The target is a cupin from Bacteroidota.

Target sequence: MEVLSLLENITYAENHPAAQVLINNAYSKEIRIAFREGQEMKAHKAPYPIVIEIVEGCIDFGVEAQRYLLPKGSLITLEGNIVHDLKATADSIIRLSLYKADQIERVQQVAKGN

Starting nanobody, numbered sequentially along the chain: QVQLQESGGGLVQPGGSLRLSCAASGFTIDDYAMSWVRQAPGEGREWVSDIFVVINWKYYADSVKGRFTIARDNVKNTLYLLMDSLKSDDTAVYYCARSRVVGDDLSLFDYWGQGTQVTVSS

All structures and outcomes described here are computed predictions, and none has been checked by experiment.

## Design 1: three swaps in CDR2

Phe52Leu, Ile55Leu and Trp57Ile together score about level with the starting nanobody, which remains the working design. The binder's Phe52 covers target Ala19, Gln20, Val21 and Ile31, whereas leucine only grazes Ala19. Meanwhile, Leu55 settles against target Ile31 and Leu98, and Ile57 keeps target Met41 while trading Pro17 and Ala19 for His44. Losses and gains may cancel.

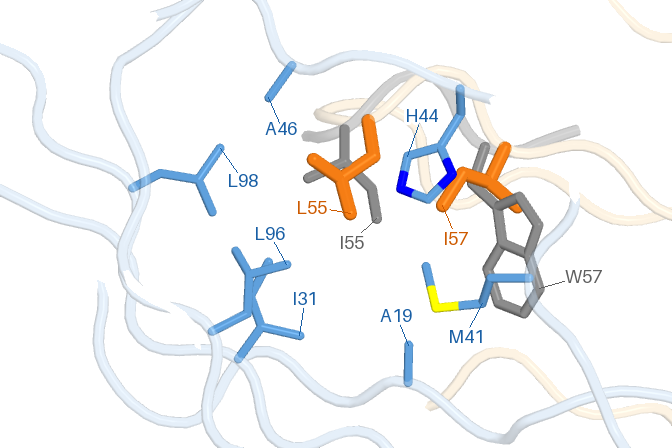
Ile55Leu and Trp57Ile, with old side chains in gray, new ones in orange, and target residues including Ile31, Met41, His44 and Leu98 in blue. Only one of the repeated predictions is pictured each time, with dashes for its possible hydrogen bonds; a bond that most other predictions lack is treated as absent in the text.

## Design 2: positions 31, 102 and 103

With Asp31Asn, Val102Leu and Gly103Thr, the nanobody comes out far ahead in the prediction and becomes the working design. Where glycine offers almost no contact, Thr103 rests on target Thr11 and hydrogen-bonds to the backbone of Tyr12. Leu102 retains a backbone hydrogen bond with target Ala19 and also reaches His16. Target Lys29 loses its salt bridges to binder positions 30 and 31 but hydrogen-bonds to Asn31. Fuller CDR3 packing plausibly helps, though no single swap can be credited.

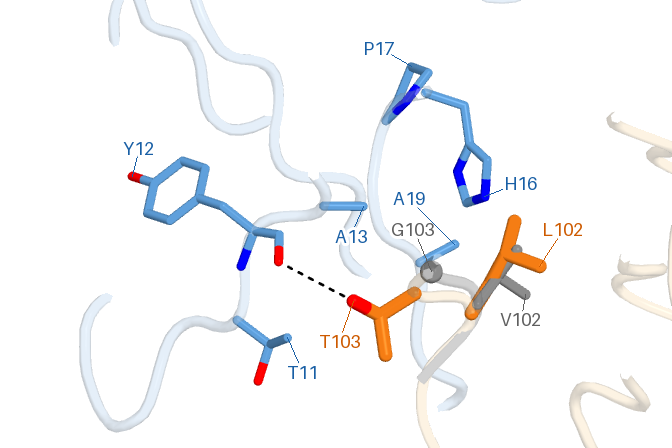
Val102Leu and Gly103Thr beside target Thr11, Tyr12, His16 and Ala19.

## Design 3: valine at 57

Trp57Val scores above the working design and is carried forward. Tryptophan lies against target Ala19, Ile33 and Met41, while valine contacts Met41 and His44. The binder's Tyr59 also gains a hydrogen bond to the backbone of target Glu40, although Asn31 loses one to target Asn24. A compact side chain may let this part of CDR2 seat better.

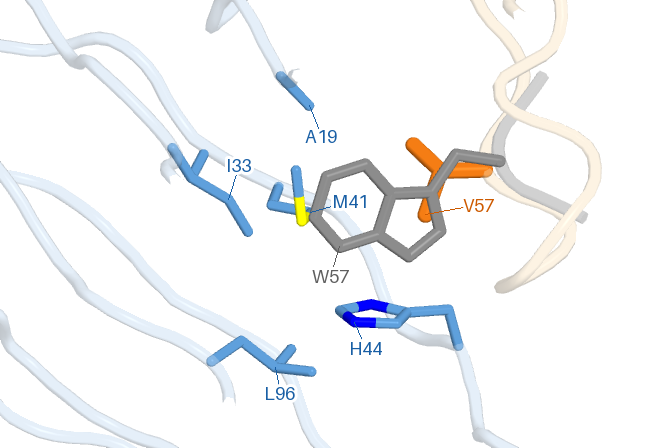
Trp57Val among target Ala19, Ile33, Met41 and His44.

## Design 4: valine at 59

Tyr59Val falls far behind in the prediction. The tyrosine packs against target His16 and Pro17 and bonds to the Glu40 backbone; valine keeps only the His16 contact. The binder's Trp47 and Asp50 also lose their hold on that histidine, suggesting that the ring organizes a cluster around it.

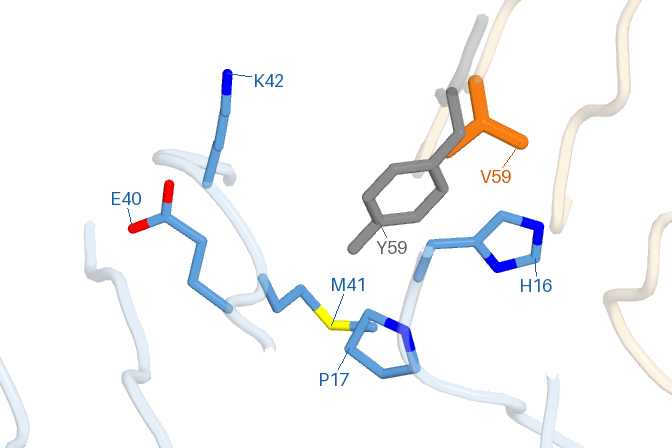
Tyr59Val with target His16, Pro17 and Glu40.

## Design 5: glutamine at 101

The Val101Gln swap scores below the working design. Both side chains lie against target Gln20, but glutamine replaces packing on target Thr11 with a hydrogen bond, and binder Thr103 loses its bond to target Tyr12. The new polar contact may not repay the cost of stripping water from a flexible amide.

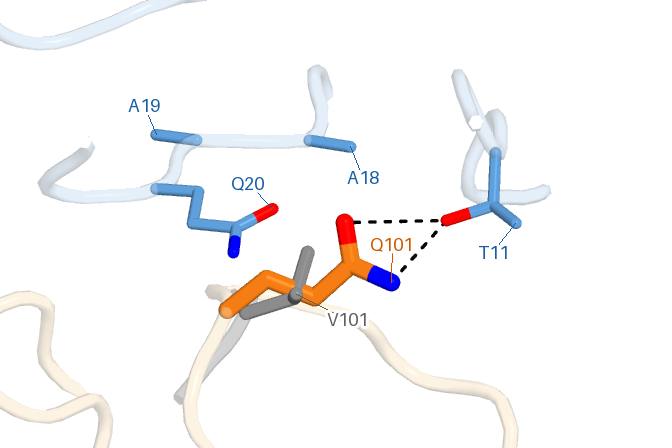
Val101Gln next to target Thr11 and Gln20.

## Design 6: tryptophan at 52

Phe52Trp puts the nanobody far behind the working design. The larger ring still covers target Ala19, Gln20 and Val21 but leaves Ile31, and binder Tyr59 no longer bonds to target Glu40. The indole may be too bulky to fit without shifting its neighbors.

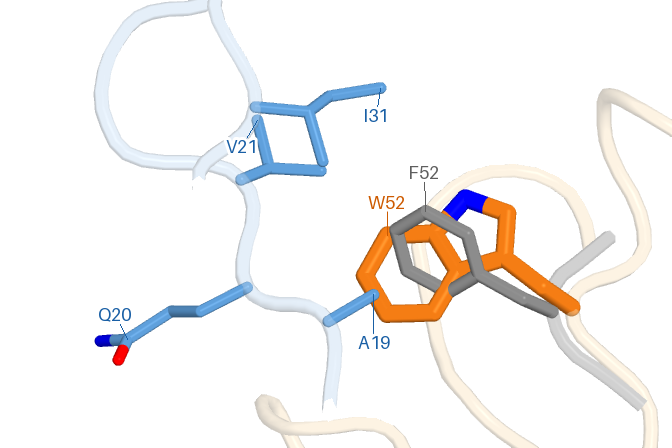
Phe52Trp against target Ala19, Gln20, Val21 and Ile31.

## Design 7: positions 59, 103 and 108

Combining Tyr59Leu, Thr103Tyr and Leu108Thr gives a design that scores far below the working one. No reliable binding arrangement emerges, so the new contacts are unknown. The swaps remove the tyrosine that meets target His16, Pro17 and Glu40 and alter two side chains resting on target Thr11, but their effects cannot be separated.

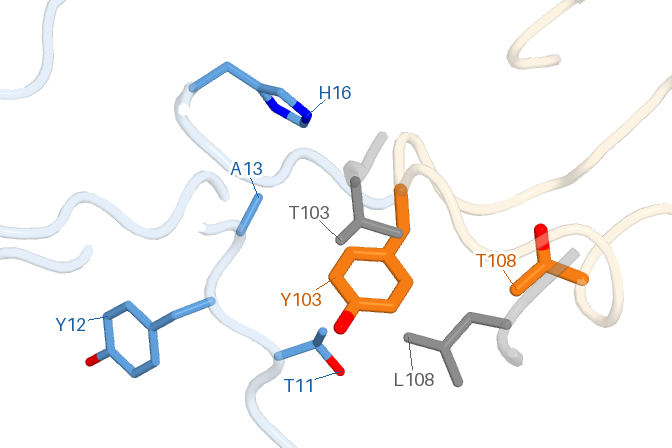
Thr103Tyr and Leu108Thr with target Thr11, Tyr12, Ala13 and His16.

## Design 8: leucine at 55

Ile55Leu alone leaves the prediction essentially unchanged and is not kept. Isoleucine leans on target His44, whereas leucine only skims that residue, Lys45, Ala46, Leu96 and Leu98. The bond from binder Thr103 to target Tyr12 also disappears, so neither lost contact seems essential.

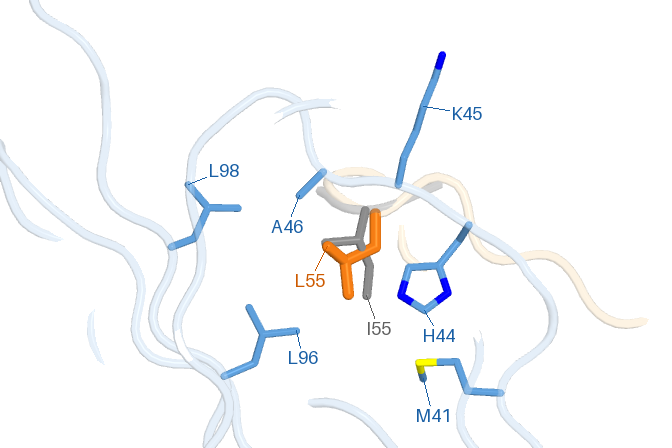
Ile55Leu near target His44, Lys45, Ala46, Leu96 and Leu98.

## Design 9: positions 50, 52 and 102

Asp50Ile, Phe52Tyr and Leu102Met together come out far behind, and the complex is too uncertain for contacts to be assigned. Isoleucine cannot reproduce the aspartate's hydrogen bond to target His16, and tyrosine brings a hydroxyl to a largely nonpolar patch. Either could contribute, as could the longer methionine.

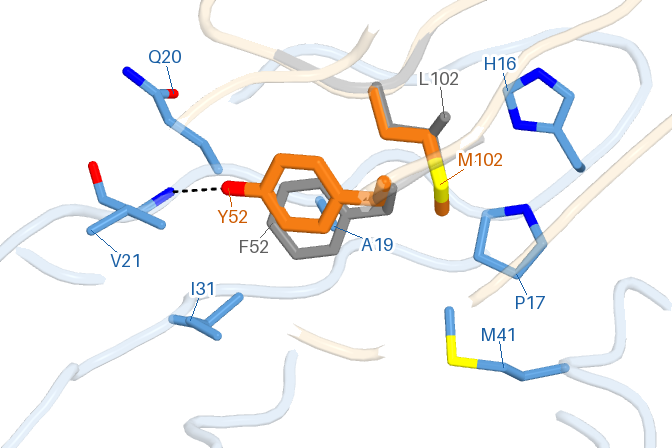
Phe52Tyr and Leu102Met with target His16, Ala19, Val21 and Ile31.

## Design 10: positions 31, 52 and 102

A design carrying Asn31His, Phe52Val and Leu102Phe scores far below the working design. Position 31 switches its hydrogen bond from target Lys29 to Asn24, and Phe102 preserves the contacts with target His16 and Ala19. Val52, however, scarcely reaches target Ala19 and abandons the rest of the phenylalanine's patch. That lost packing is a likely cause, though it is not isolated here.

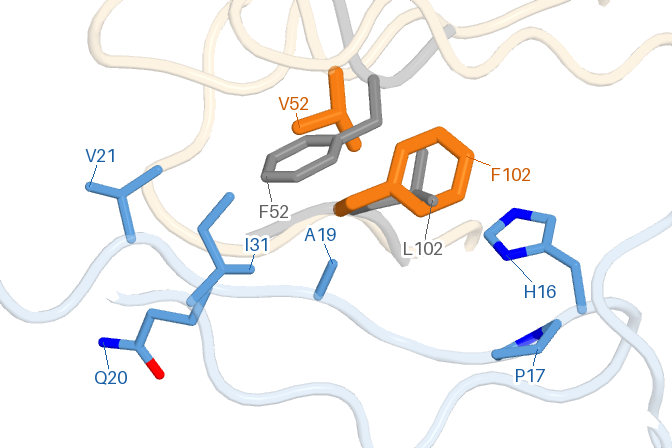
Leu102Phe and Phe52Val beside target His16, Ala19, Val21 and Ile31.

## Design 11: positions 52, 54 and 100

The prediction places Phe52His, Val54Ala and Arg100Ser, made together, far behind. His52 contacts only target Ala19, and Ala54 keeps target Lys29 but loses Ile31. Position 100 stays peripheral with either residue. Thinner nonpolar coverage probably matters, along with the loss of the bond between binder Tyr59 and target Glu40.

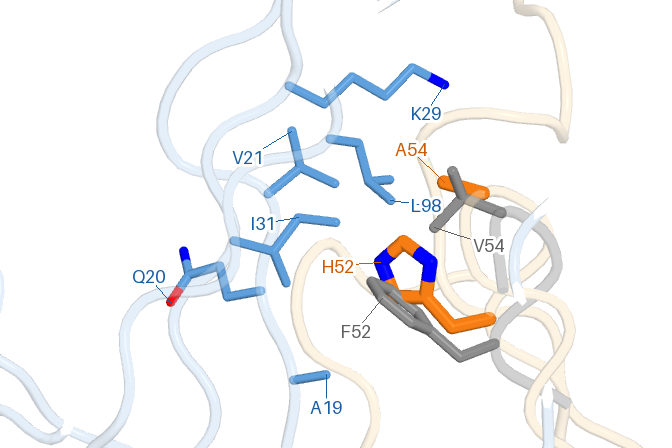
Phe52His and Val54Ala facing target Ala19, Val21, Lys29 and Ile31.

## Design 12: isoleucine at 59

Tyr59Ile scores far below the working design. Like valine, isoleucine touches target His16 but gives up Pro17 and Glu40, while binder Trp47 and Asp50 again disengage from His16. Hydrophobicity alone appears unable to replace the tyrosine's flat ring, reach and hydroxyl.

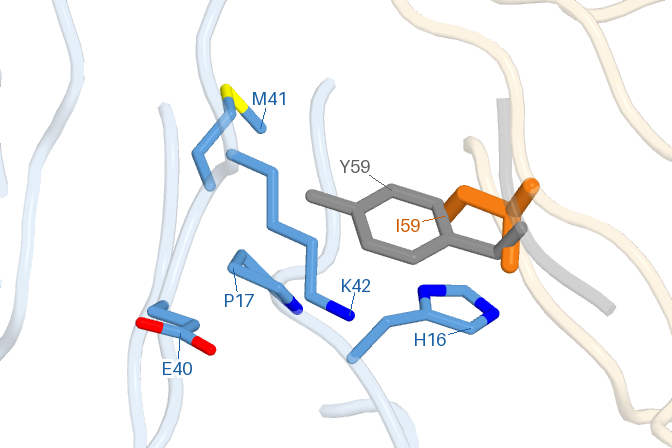
Tyr59Ile alongside target His16, Pro17 and Glu40.

## Design 13: positions 59, 100 and 104

With Tyr59Asn, Arg100Asn and Asp104Thr, the design comes out behind. Asn59 retains only target His16, and position 100 remains marginal. Thr104 still hydrogen-bonds to target Asn15 and touches His16, but lacks the aspartate's bonds to the Glu14 and Asn15 backbone. Positions 59 and 104 thus both surrender backbone anchors, and either may account for the decline.

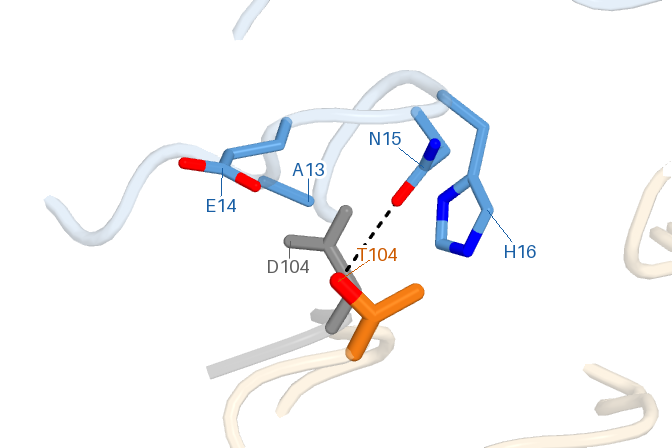
Asp104Thr at target Ala13, Glu14, Asn15 and His16.

## Design 14: aspartate at 103

Thr103Asp lands far behind in the prediction. Aspartate leaves target Thr11 and Tyr12 for Ala13, and the binder's adjacent Asp104 loses its packing on target Ala13 and Glu14 and its bond to the Glu14 backbone. Another negative charge near these acidic residues may push the loop out of position.

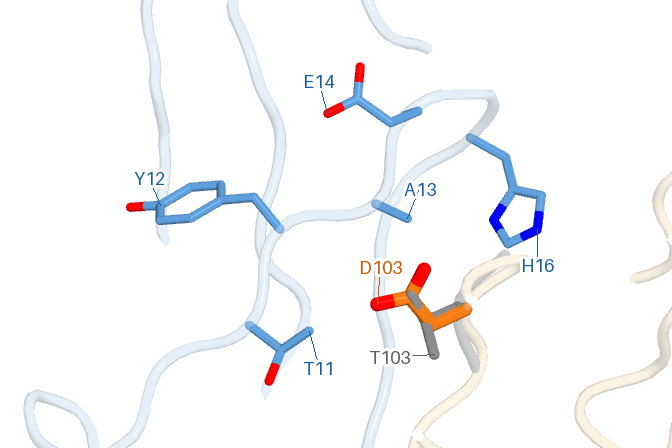
Thr103Asp near target Thr11, Tyr12, Ala13 and Glu14.

## Design 15: positions 34, 57 and 103

Met34Leu, Val57Ile and Thr103Ser together roughly tie with the working design and are not adopted. Position 34 makes no lasting target contact, and Ile57 meets target Met41 and His44 just as valine does. Ser103 only brushes the target loop, which suggests that the threonine's contacts are dispensable when its replacement is small and neutral.

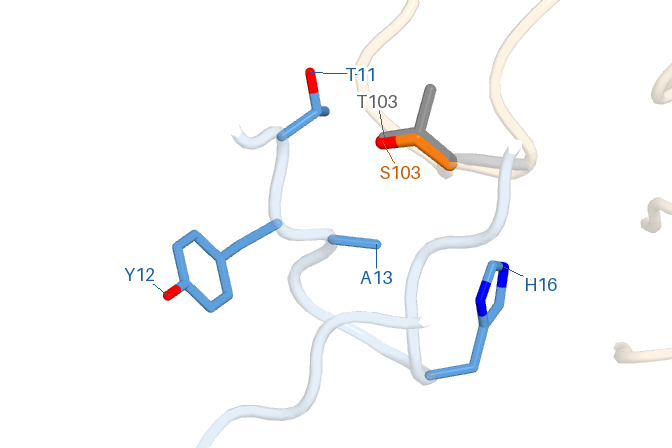
Thr103Ser beside target Thr11, Tyr12, Ala13 and His16.

## Design 16: positions 55, 102 and 104

Ile55Leu, Leu102Ala and Asp104Glu jointly score above the working design, and all three are kept. Position 55 moves from target His44 to Ile31. Ala102 sheds side-chain packing but preserves the backbone bond to target Ala19, while binder Val101 gains contact with target Ala18. Glu104 keeps the bonds to the backbone of target Glu14 and Asn15, and remains near the like charge of Glu14. Since Ile55Leu alone is neutral, the gain presumably involves the other swaps, but the contacts do not clearly explain it.

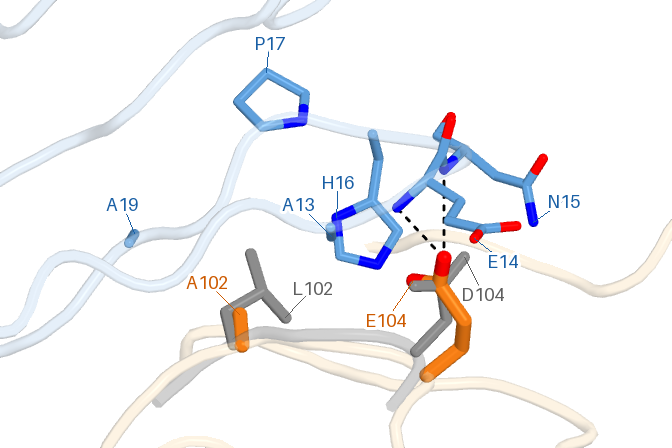
Asp104Glu and Leu102Ala with target Glu14, Asn15, His16 and Ala19.

## What the predictions favor

Design 16 is the best overall and comes out far ahead of the start, with a confidently modelled interface. It differs from the start by Asp31Asn, Ile55Leu, Trp57Val, Val102Ala, Gly103Thr and Asp104Glu.

Final sequence: QVQLQESGGGLVQPGGSLRLSCAASGFTIDNYAMSWVRQAPGEGREWVSDIFVVLNVKYYADSVKGRFTIARDNVKNTLYLLMDSLKSDDTAVYYCARSRVATEDLSLFDYWGQGTQVTVSS

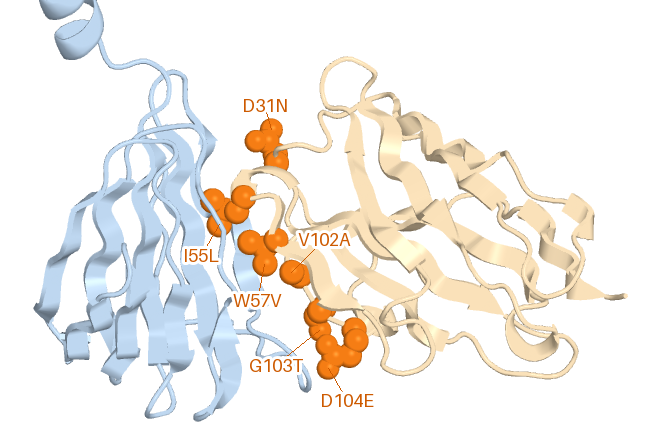
The whole final complex, with the target in pale blue, the binder in pale orange and side chains that differ from the start as orange spheres.

The predictions favor two aromatic anchors on the binder: phenylalanine at 52, covering target Ala19, Gln20, Val21 and Ile31, and tyrosine at 59, spanning target His16, Pro17 and the Glu40 backbone. Binder Trp47 and Asp50 complete the cluster around that histidine. A compact branched residue at 57 suits target Met41 and His44, while position 55 accepts leucine or isoleucine.

In CDR3, the preferred pattern is valine at 101 against target Thr11 and Gln20, backbone pairing from 102 to target Ala19, for which alanine suffices, and a small neutral residue at 103. An acidic side chain at 104 can engage the backbone of target Glu14 and Asn15.

The predictions argue against aliphatic residues at 59, tryptophan at 52 or 57, glutamine at 101 and aspartate at 103. Smaller residues at 52 also warrant caution: they appear only alongside other swaps, but each uncovers most of the nonpolar patch, and none of those designs comes out ahead.